# Editing a minibinder against a Gimesia monooxygenase

The target is an antibiotic biosynthesis monooxygenase from Gimesia.

Target sequence: MQETRKTPCYAVIFTSTQTDTQQGYTEMAARMQELAQQQPGFIRMESVRSPEGKGITISYWQDLPSIRGWKENPEHQEAQRLGKQKWYRDFTIEIAKIESVSHFPQD

Starting binder sequence: SYEEEAKKLLIEKFKKSPSVLYQFERLLELKEGGGDESEEERKEDISHFIEMMRKIFEQQGVDPKIIDAIVELLRRLLTN

The predicted pose of the binder on its target:
């Protein structure tokens, strides 16, 4: 296990359960991924969704101001509004500070 | 004119933001029918999209009279 350098960064953890109404969701999610990649402080994003509609998306950011900028982005806010109205039955957003990182396989 | 500048800014935003373009096209497709949305839901979505666009241009410091022209143009395109 490689000891990684200390990198103070943050993860935004979005867990959700989908409704039966999914028309347009895949395309909007792709557009939001593209938009997030353009945001100041964005590092990366990973996402998975089970066949039952349970999803987890983790995005990684340099600092809390970057996360605030993303939260306040009007295009992102509208996508979240549509999600609450049509695509998600429920979701939770958690912000965590990354204290350490280890990789396998090692560099 | 305000209207000419409004068209220019709107076109530039569509070219620059795939997210905004997709959302606009989605609202146009819902106008054609199909999907599970009611007419009331569509009207609500249009209102929110227009408010999103207003916020975007306000954040860029665009002249309020030009923003009003953009909003009016979007209402015309999306409601008929």
């Amino acid at each position: 296990m490689q000891e990684t350098r200390k990198t103070p960064c943050y993860a935004v953890i979005f867990t959700s359960t989908q409704t039966d109404t999914q028309q347009g969701y895949t395309e909007m999610a792709a557009r939001m991924q593209e938009l997030a990649q353009q945001q100041p402080g964005f590092i990366r994003m990973e996402s998975v969704r089970s066949p039952e509609g349970k999803g987890i998306t983790i995005s990684y950011w340099q600092d809390l101001p970057s996360i605030r900028g993303w939260k306040e982005n009007p295009e992102h806010q509208e996508a979240q509004r549509l999600g609450k109205q049509k695509w998600y039955r429920d979701f939770t957003i958690e912000i965590a500070k990354i204290e350490s990182v280890s990789h396998f396989p090692q560099d | 004119s305000y209207e000419e500048e409004a068209k220019k800014l709107l076109i530039e935003k569509f070219k620059k933001s795939p997210s905004v373009l997709y959302q606009f096209e989605r609202l146009l497709e819902l106008k054609e029918g199909g999907g599970d949305e009611s007419e009331e839901e569509r009207k609500e979505d249009i209102s929110h999209f227009i408010e999103m666009m207003r916020k975007i241009f306000e954040q860029q410091g665009v002249d309020p009279k030009i923003i009003d022209a953009i909003v009016e143009l979007l209402r015309r395109l999306l409601t008929n």

The structures here are computer models, so every effect on binding is a prediction, not a measurement.

## Mutant 1: S19D/G35P/F49V

S19D/G35P/F49V was a far poorer predicted binder than the starting design, our first reference. The model could not place it reliably on the target. Binder S19 had hydrogen-bonded to target E75, and aspartate there would set two negative charges side by side. Binder G35 had made no lasting contact and F49 had only grazed target E78, but either edit could have disturbed the fold, so the blame cannot be assigned.

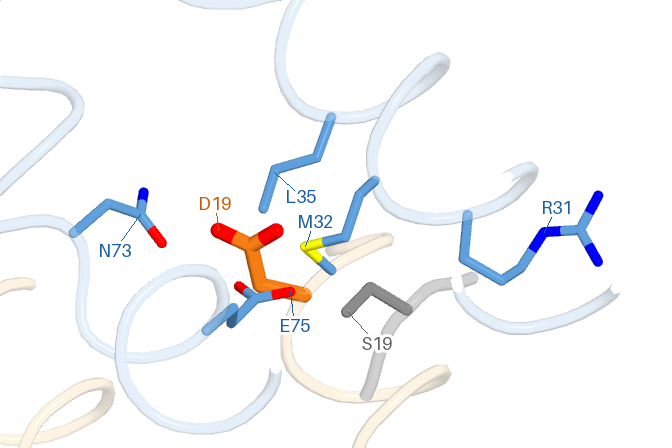
S19D overlaid on the reference pose near target R31, M32 and E75, with the old side chain gray, the new one orange and target residues blue. Throughout, dashed lines are the polar contacts of just the one model drawn; the text follows the consensus of the predictions, so the two can differ.

## Mutant 2: K13Y/Y22A/Q23E

K13Y/Y22A/Q23E gave a much poorer predicted binder, with no dependable docking position. In the reference, binder K13 formed a salt bridge with target E75, and Q23 rested against target M28. Binder Y22 lay across target E27, M28 and R31 and hydrogen-bonded to the backbone of G24. Losing the positive charge, removing the ring or putting an acid beside a methionine could each have hurt.

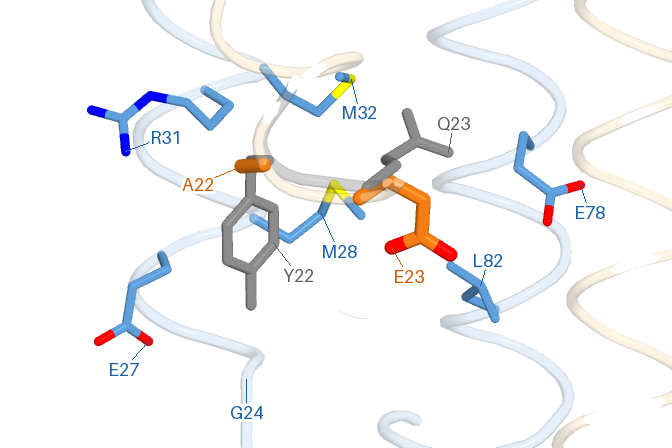
Y22A and Q23E overlaid on the reference pose, with target E27, M28 and R31.

## Mutant 3: I56V

With I56V alone, the design became a far poorer predicted binder. Isoleucine in the binder's third helix had touched target P74 and E75, and the valine version found no convincing placement. Valine is just one carbon smaller, which suggests that this interface had little margin for lost contact.

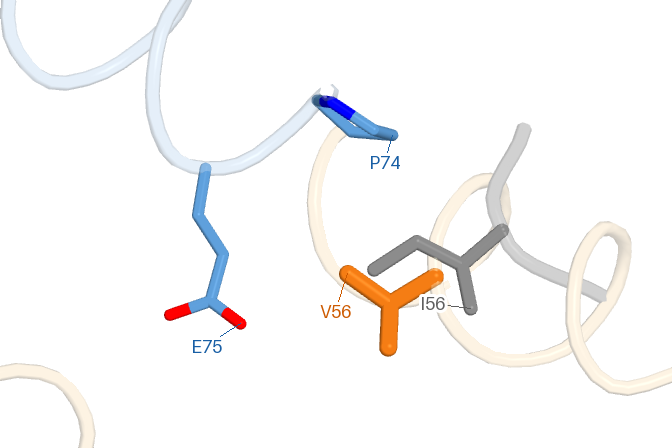
I56V beside target P74 and E75.

## Mutant 4: V20L

V20L also made a much poorer predicted binder. Binder V20, in the second helix, had sat against target E75, and with leucine the docking became uncertain. The longer side chain may have crowded a glutamate that also took polar contacts from binder K13, S17 and S19.

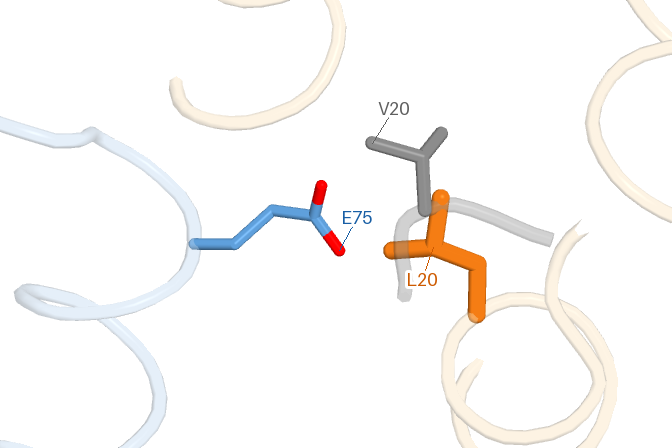
V20L next to target E75.

## Mutant 5: R26E/E41Q/D45Y

The R26E/E41Q/D45Y mutant was a far poorer predicted binder and could not be docked with confidence. Binder R26 had been close to the like charge of target K86, so reversing it looked sensible on paper. But D45Y removed the acid that formed salt bridges with target R81 and K86, and E41Q neutralized another that brushed target Q85 and K86. Losing those charges may have outweighed any benefit.

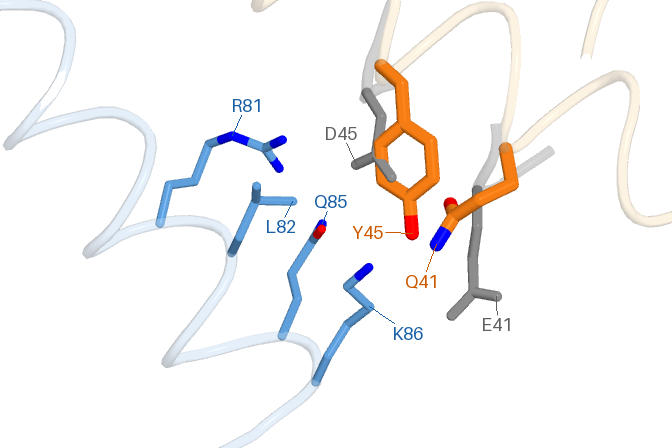
D45Y and E41Q with target R81, L82, Q85 and K86.

## Mutant 6: Q23Y

Q23Y left the design a much poorer predicted binder. The glutamine, on the binder's second helix, had leaned against target M28, while the tyrosine version had no reliable placement. A broad, rigid ring may not fit where a slim, flexible side chain did.

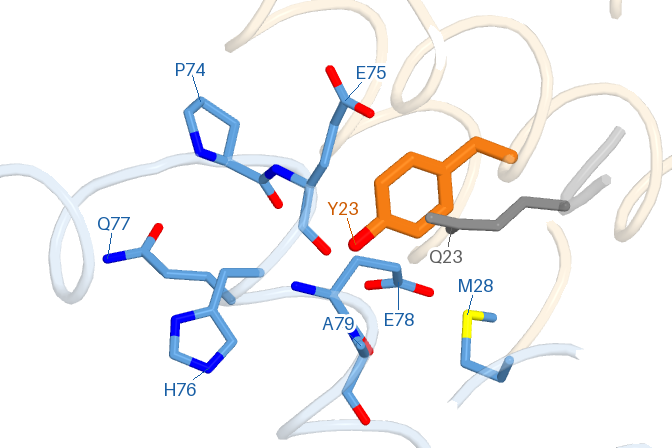
Q23Y overlaid on the reference pose, near target M28, E75, E78 and A79.

## Mutant 7: Y22L

A far poorer predicted binder came from Y22L, again without a trustworthy model of the complex. Leucine is hydrophobic, but it lacks both the flat ring that had covered target E27, M28 and R31 and the hydroxyl that could bond to the G24 backbone. This edit alone could not show which loss mattered.

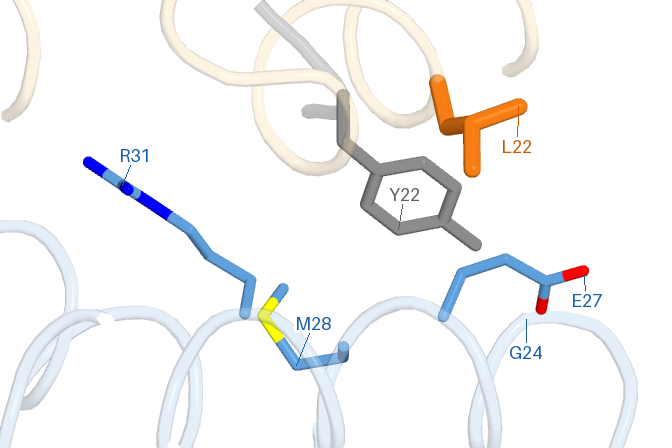
Y22L with target G24, E27, M28 and R31.

## Mutant 8: S19F/Y22F/Q23M

S19F/Y22F/Q23M was a better predicted binder and became the new reference. Binder position 19 traded its hydrogen bond to target E75 for a ring nestled among target M28, R31, M32, E75, E78 and A79. Binder F22 gave up the bond to target G24 but still covered E27, M28 and R31, and position 23 switched from target M28 to L82.

Burying more nonpolar surface between two target helices probably repaid the lost hydrogen bonds, though no single edit can take the credit. All three were carried forward.

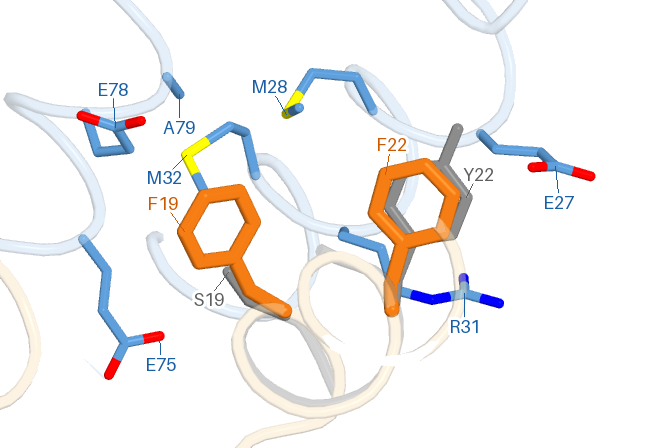
S19F and Y22F among target E27, M28, R31, M32, E75, E78 and A79.

## Mutant 9: L10I

L10I was neither a better nor a poorer predicted binder to any clear degree, and it was not kept. Neither side chain at this position in the binder's first helix made persistent contact with the target, so a neutral result was unsurprising.

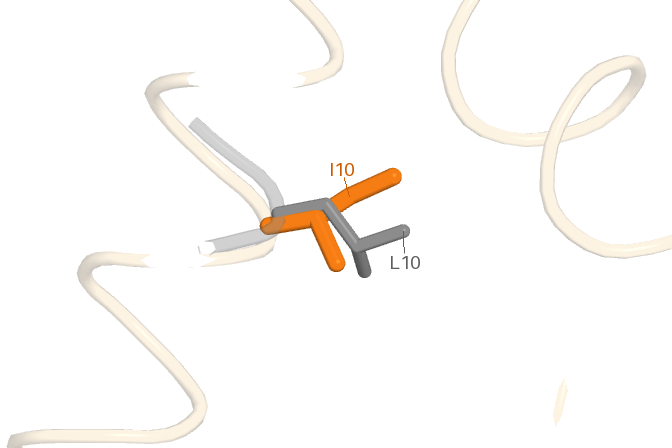
L10I, with no target residue near enough to draw.

## Mutant 10: S17V

S17V produced a poorer predicted binder. The serine, in the loop before the binder's second helix, had hydrogen-bonded to target E75. Valine cannot do that, and it settled against target R31 as the binder shifted.

Binder F19 picked up target E27 and W87, and binder F22 reached target Q23. However, F19 left target E75 and E78, and binder K13 lost its salt bridge to E75. The small hydroxyl seems to have helped hold the binder in register.

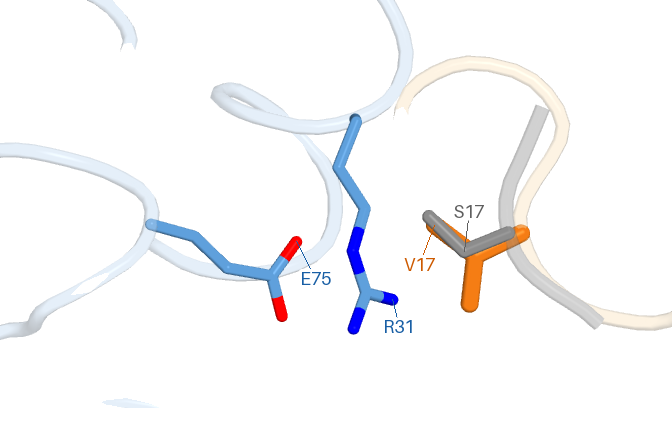
S17V with target R31 and E75, the old binder overlaid on the new pose.

## Mutant 11: M52N

M52N turned the reference into a far poorer predicted binder, with no well-defined docking position. The methionine had stretched from the binder's third helix across target P74, E75 and E78. Asparagine is shorter and polar, and probably could not cover the proline ring and the nonpolar stems of those glutamates.

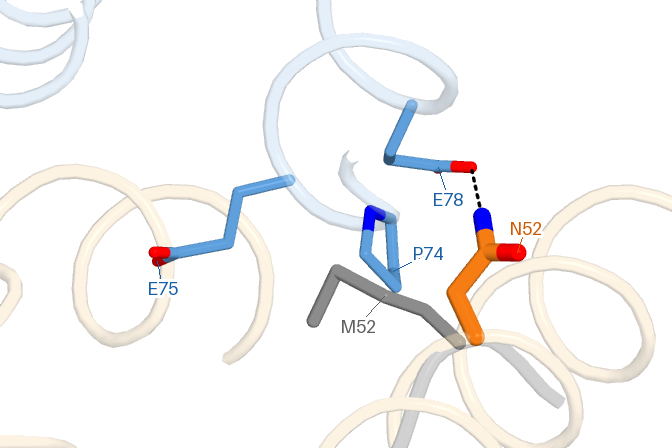
M52N beside target P74, E75 and E78.

## Mutant 12: S47E

After S47E, the design was about as good a predicted binder as before, and the reference stayed. Although this position lies on the binder's third helix, neither serine nor glutamate engaged the target consistently, so the added charge had no evident partner there.

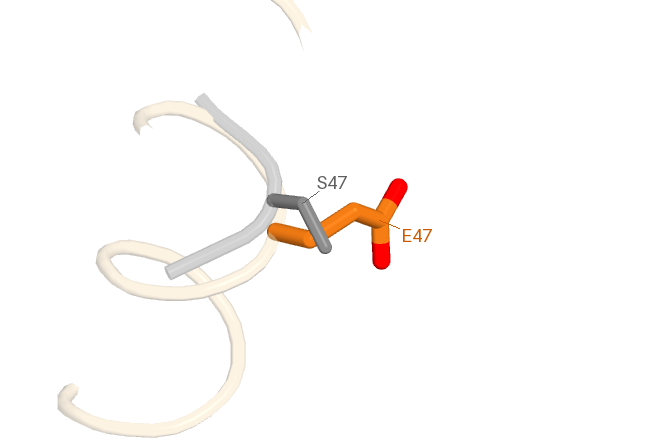
S47E, with no target residue close enough to show.

## Mutant 13: I56V

I56V, this time on the S19F/Y22F/Q23M background, gave a better predicted binder and joined the reference. Valine kept the contact with target P74 and dropped the one with E75, which does not by itself explain the gain.

The same edit had been very damaging in mutant 3. Perhaps the remodeled second helix now anchored the binder well enough to accommodate a smaller residue here. An edit's value can depend on the sequence around it.

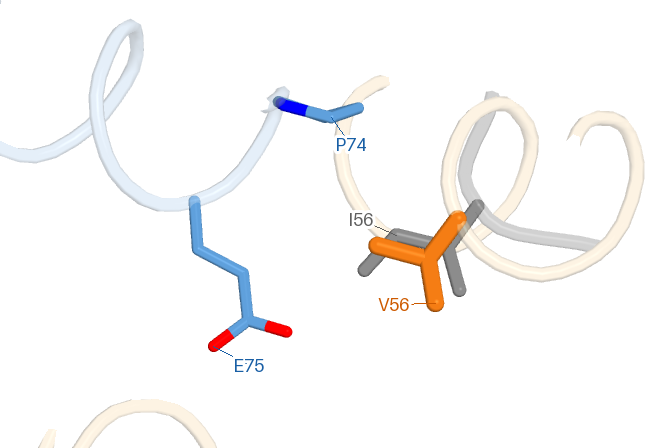
I56V with target P74 and E75.

## Mutant 14: F22L

F22L was a much poorer predicted binder. Phenylalanine had spanned target E27, M28 and R31, whereas leucine reached only E27. Binder F19 also slipped from target E75 and E78 toward L82. Binder S17 gained a hydrogen bond to target R31, but binder K13 came near that same positive charge.

Together with mutant 7, this pointed to the ring as the important feature at position 22, since leucine fell short of both tyrosine and phenylalanine.

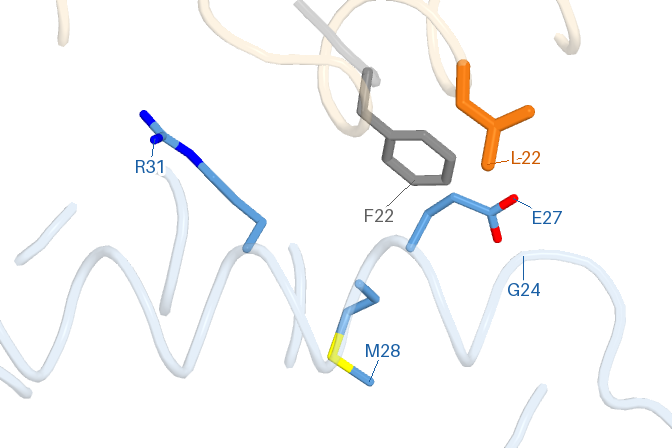
F22L near target G24, E27, M28 and R31.

## Mutant 15: F22A

Trimming the same residue with F22A likewise yielded a far poorer predicted binder. Alanine kept no regular contact with the target. Once more, binder F19 exchanged target E75 and E78 for L82, and binder K13 approached target R31. The repeated pattern suggests that the ring at 22 also helped keep F19 seated.

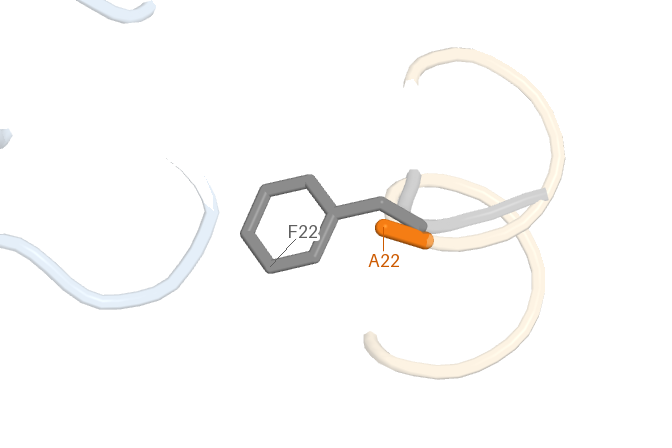
F22A, with the old binder overlaid on the new pose and no target residue near enough to draw.

## Mutant 16: L21P

L21P made a better predicted binder and was carried into the reference. Neither leucine nor proline had lasting contact with the target, but the neighbors changed. Binder P18 gained contact with target E34 and L35, and binder K16 formed a backbone hydrogen bond with target Q38, while binder F19 let go of target R31.

Proline restricts the backbone and is often tolerated in a helix's first turn. Here it may have reshaped the start of the second helix and brought the preceding loop closer to the target.

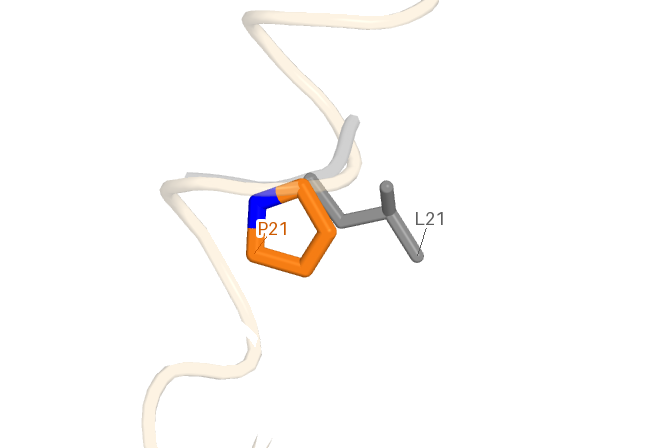
L21P, with no target residue within drawing distance.

## Mutant 17: F22M/E44A/K55Y

F22M/E44A/K55Y proved a far poorer predicted binder, and its position on the target was unresolved. Binder F22 had covered target E27, M28 and R31, and binder K55 had lain against target P74. Binder E44 had no stable contact in this reference. Losing the ring at 22 is a plausible cause given the earlier mutants, but the other two edits were never tested separately.

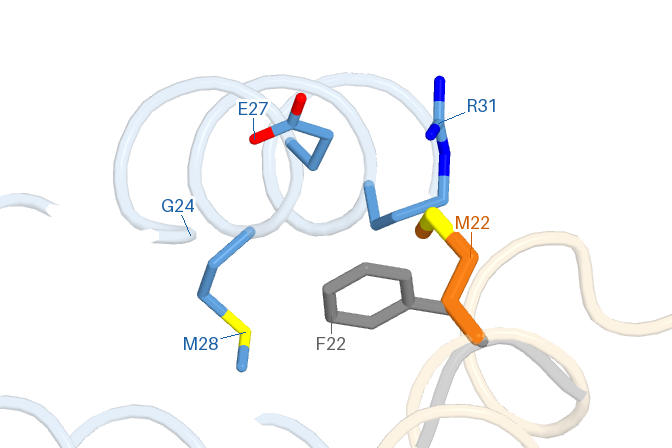
F22M overlaid on the reference pose, with target G24, E27, M28 and R31.

## Mutant 18: Q59R

Q59R left an essentially equivalent predicted binder and was not adopted. Glutamine, in the binder's third helix, had touched target P74 and hydrogen-bonded to the backbone of target E72. Arginine kept only the P74 contact, so the hydrogen bond appeared dispensable, at least with another long side chain in place.

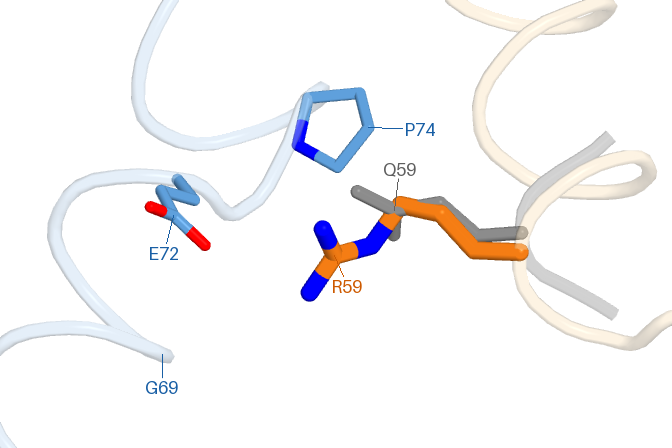
Q59R near target G69, E72 and P74.

## Mutant 19: F19S/F22L/V56L

The combination F19S/F22L/V56L was a poorer predicted binder, so the reference stood. Binder S19 regained its hydrogen bond to target E75 but gave up the ring's contacts with M28, M32, E78 and A79. Binder L22 touched target E27 and M28 but not R31, and binder L56 reached target E75 as well as P74.

Binder M23 moved from target L82 to M28, E78 and A79, perhaps partly filling the space F19 had vacated. The salt bridge from binder K13 to target E75 and the bond from binder K16 to target Q38 both disappeared. Removing both rings probably contributed, although the three effects cannot be separated.

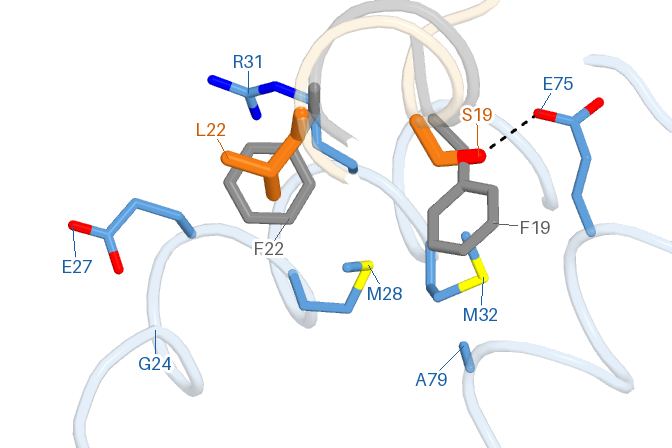
F19S and F22L with target E27, M28, R31, M32, E75 and A79.

## What this target wants from a binder

The best design overall was mutant 16, which carried S19F/L21P/Y22F/Q23M/I56V. It was a far better predicted binder than the starting design, with a confidently modeled interface.

Final binder sequence: SYEEEAKKLLIEKFKKSPFVPFMFERLLELKEGGGDESEEERKEDISHFIEMMRKVFEQQGVDPKIIDAIVELLRRLLTN

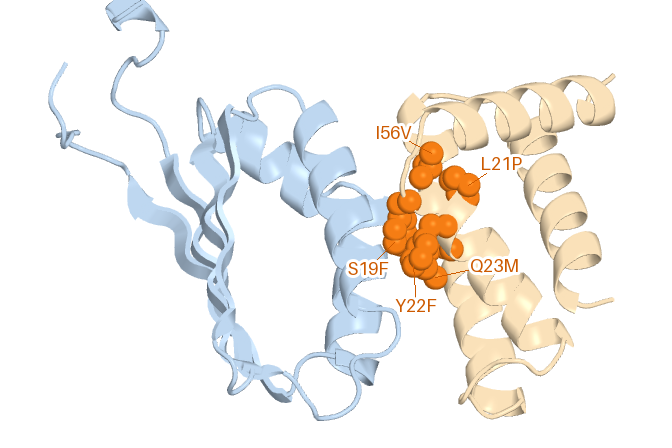
The final complex, with the target pale blue, the binder pale orange and side chains that differ from the start as orange spheres.

The predictions favor a nonpolar center on the binder's second helix. Binder F19 sat among target M28, M32, E75, E78 and A79, and binder M23 met target L82, although these arrived together with Y22F and their individual worth is uncertain. The evidence is clearest for an aromatic ring at binder position 22, across target E27, M28 and R31. Proline at 21 was favored too, apparently by helping binder P18 and K16 reach target E34, L35 and Q38.

Around that center, the models favor lysine at binder position 13 and serine at 17 as polar partners for target E75, with a compact valine at 20 beside them. On the third helix, they favor methionine at 52 over target P74, E75 and E78. Valine at 56 also suited P74, but only once the second helix had been remodeled. Binder D45 and E37 paired with target R81 and K86, though neither was tested alone. Binder positions 10, 47 and 59 tolerated the one edit each received.

The predictions argue against replacing the ring at 22 with leucine or alanine, losing the hydroxyl at 17, or putting a short polar residue at 52. Leucine at 20 and tyrosine at 23 are also best avoided, at least in the starting design, where they were tested.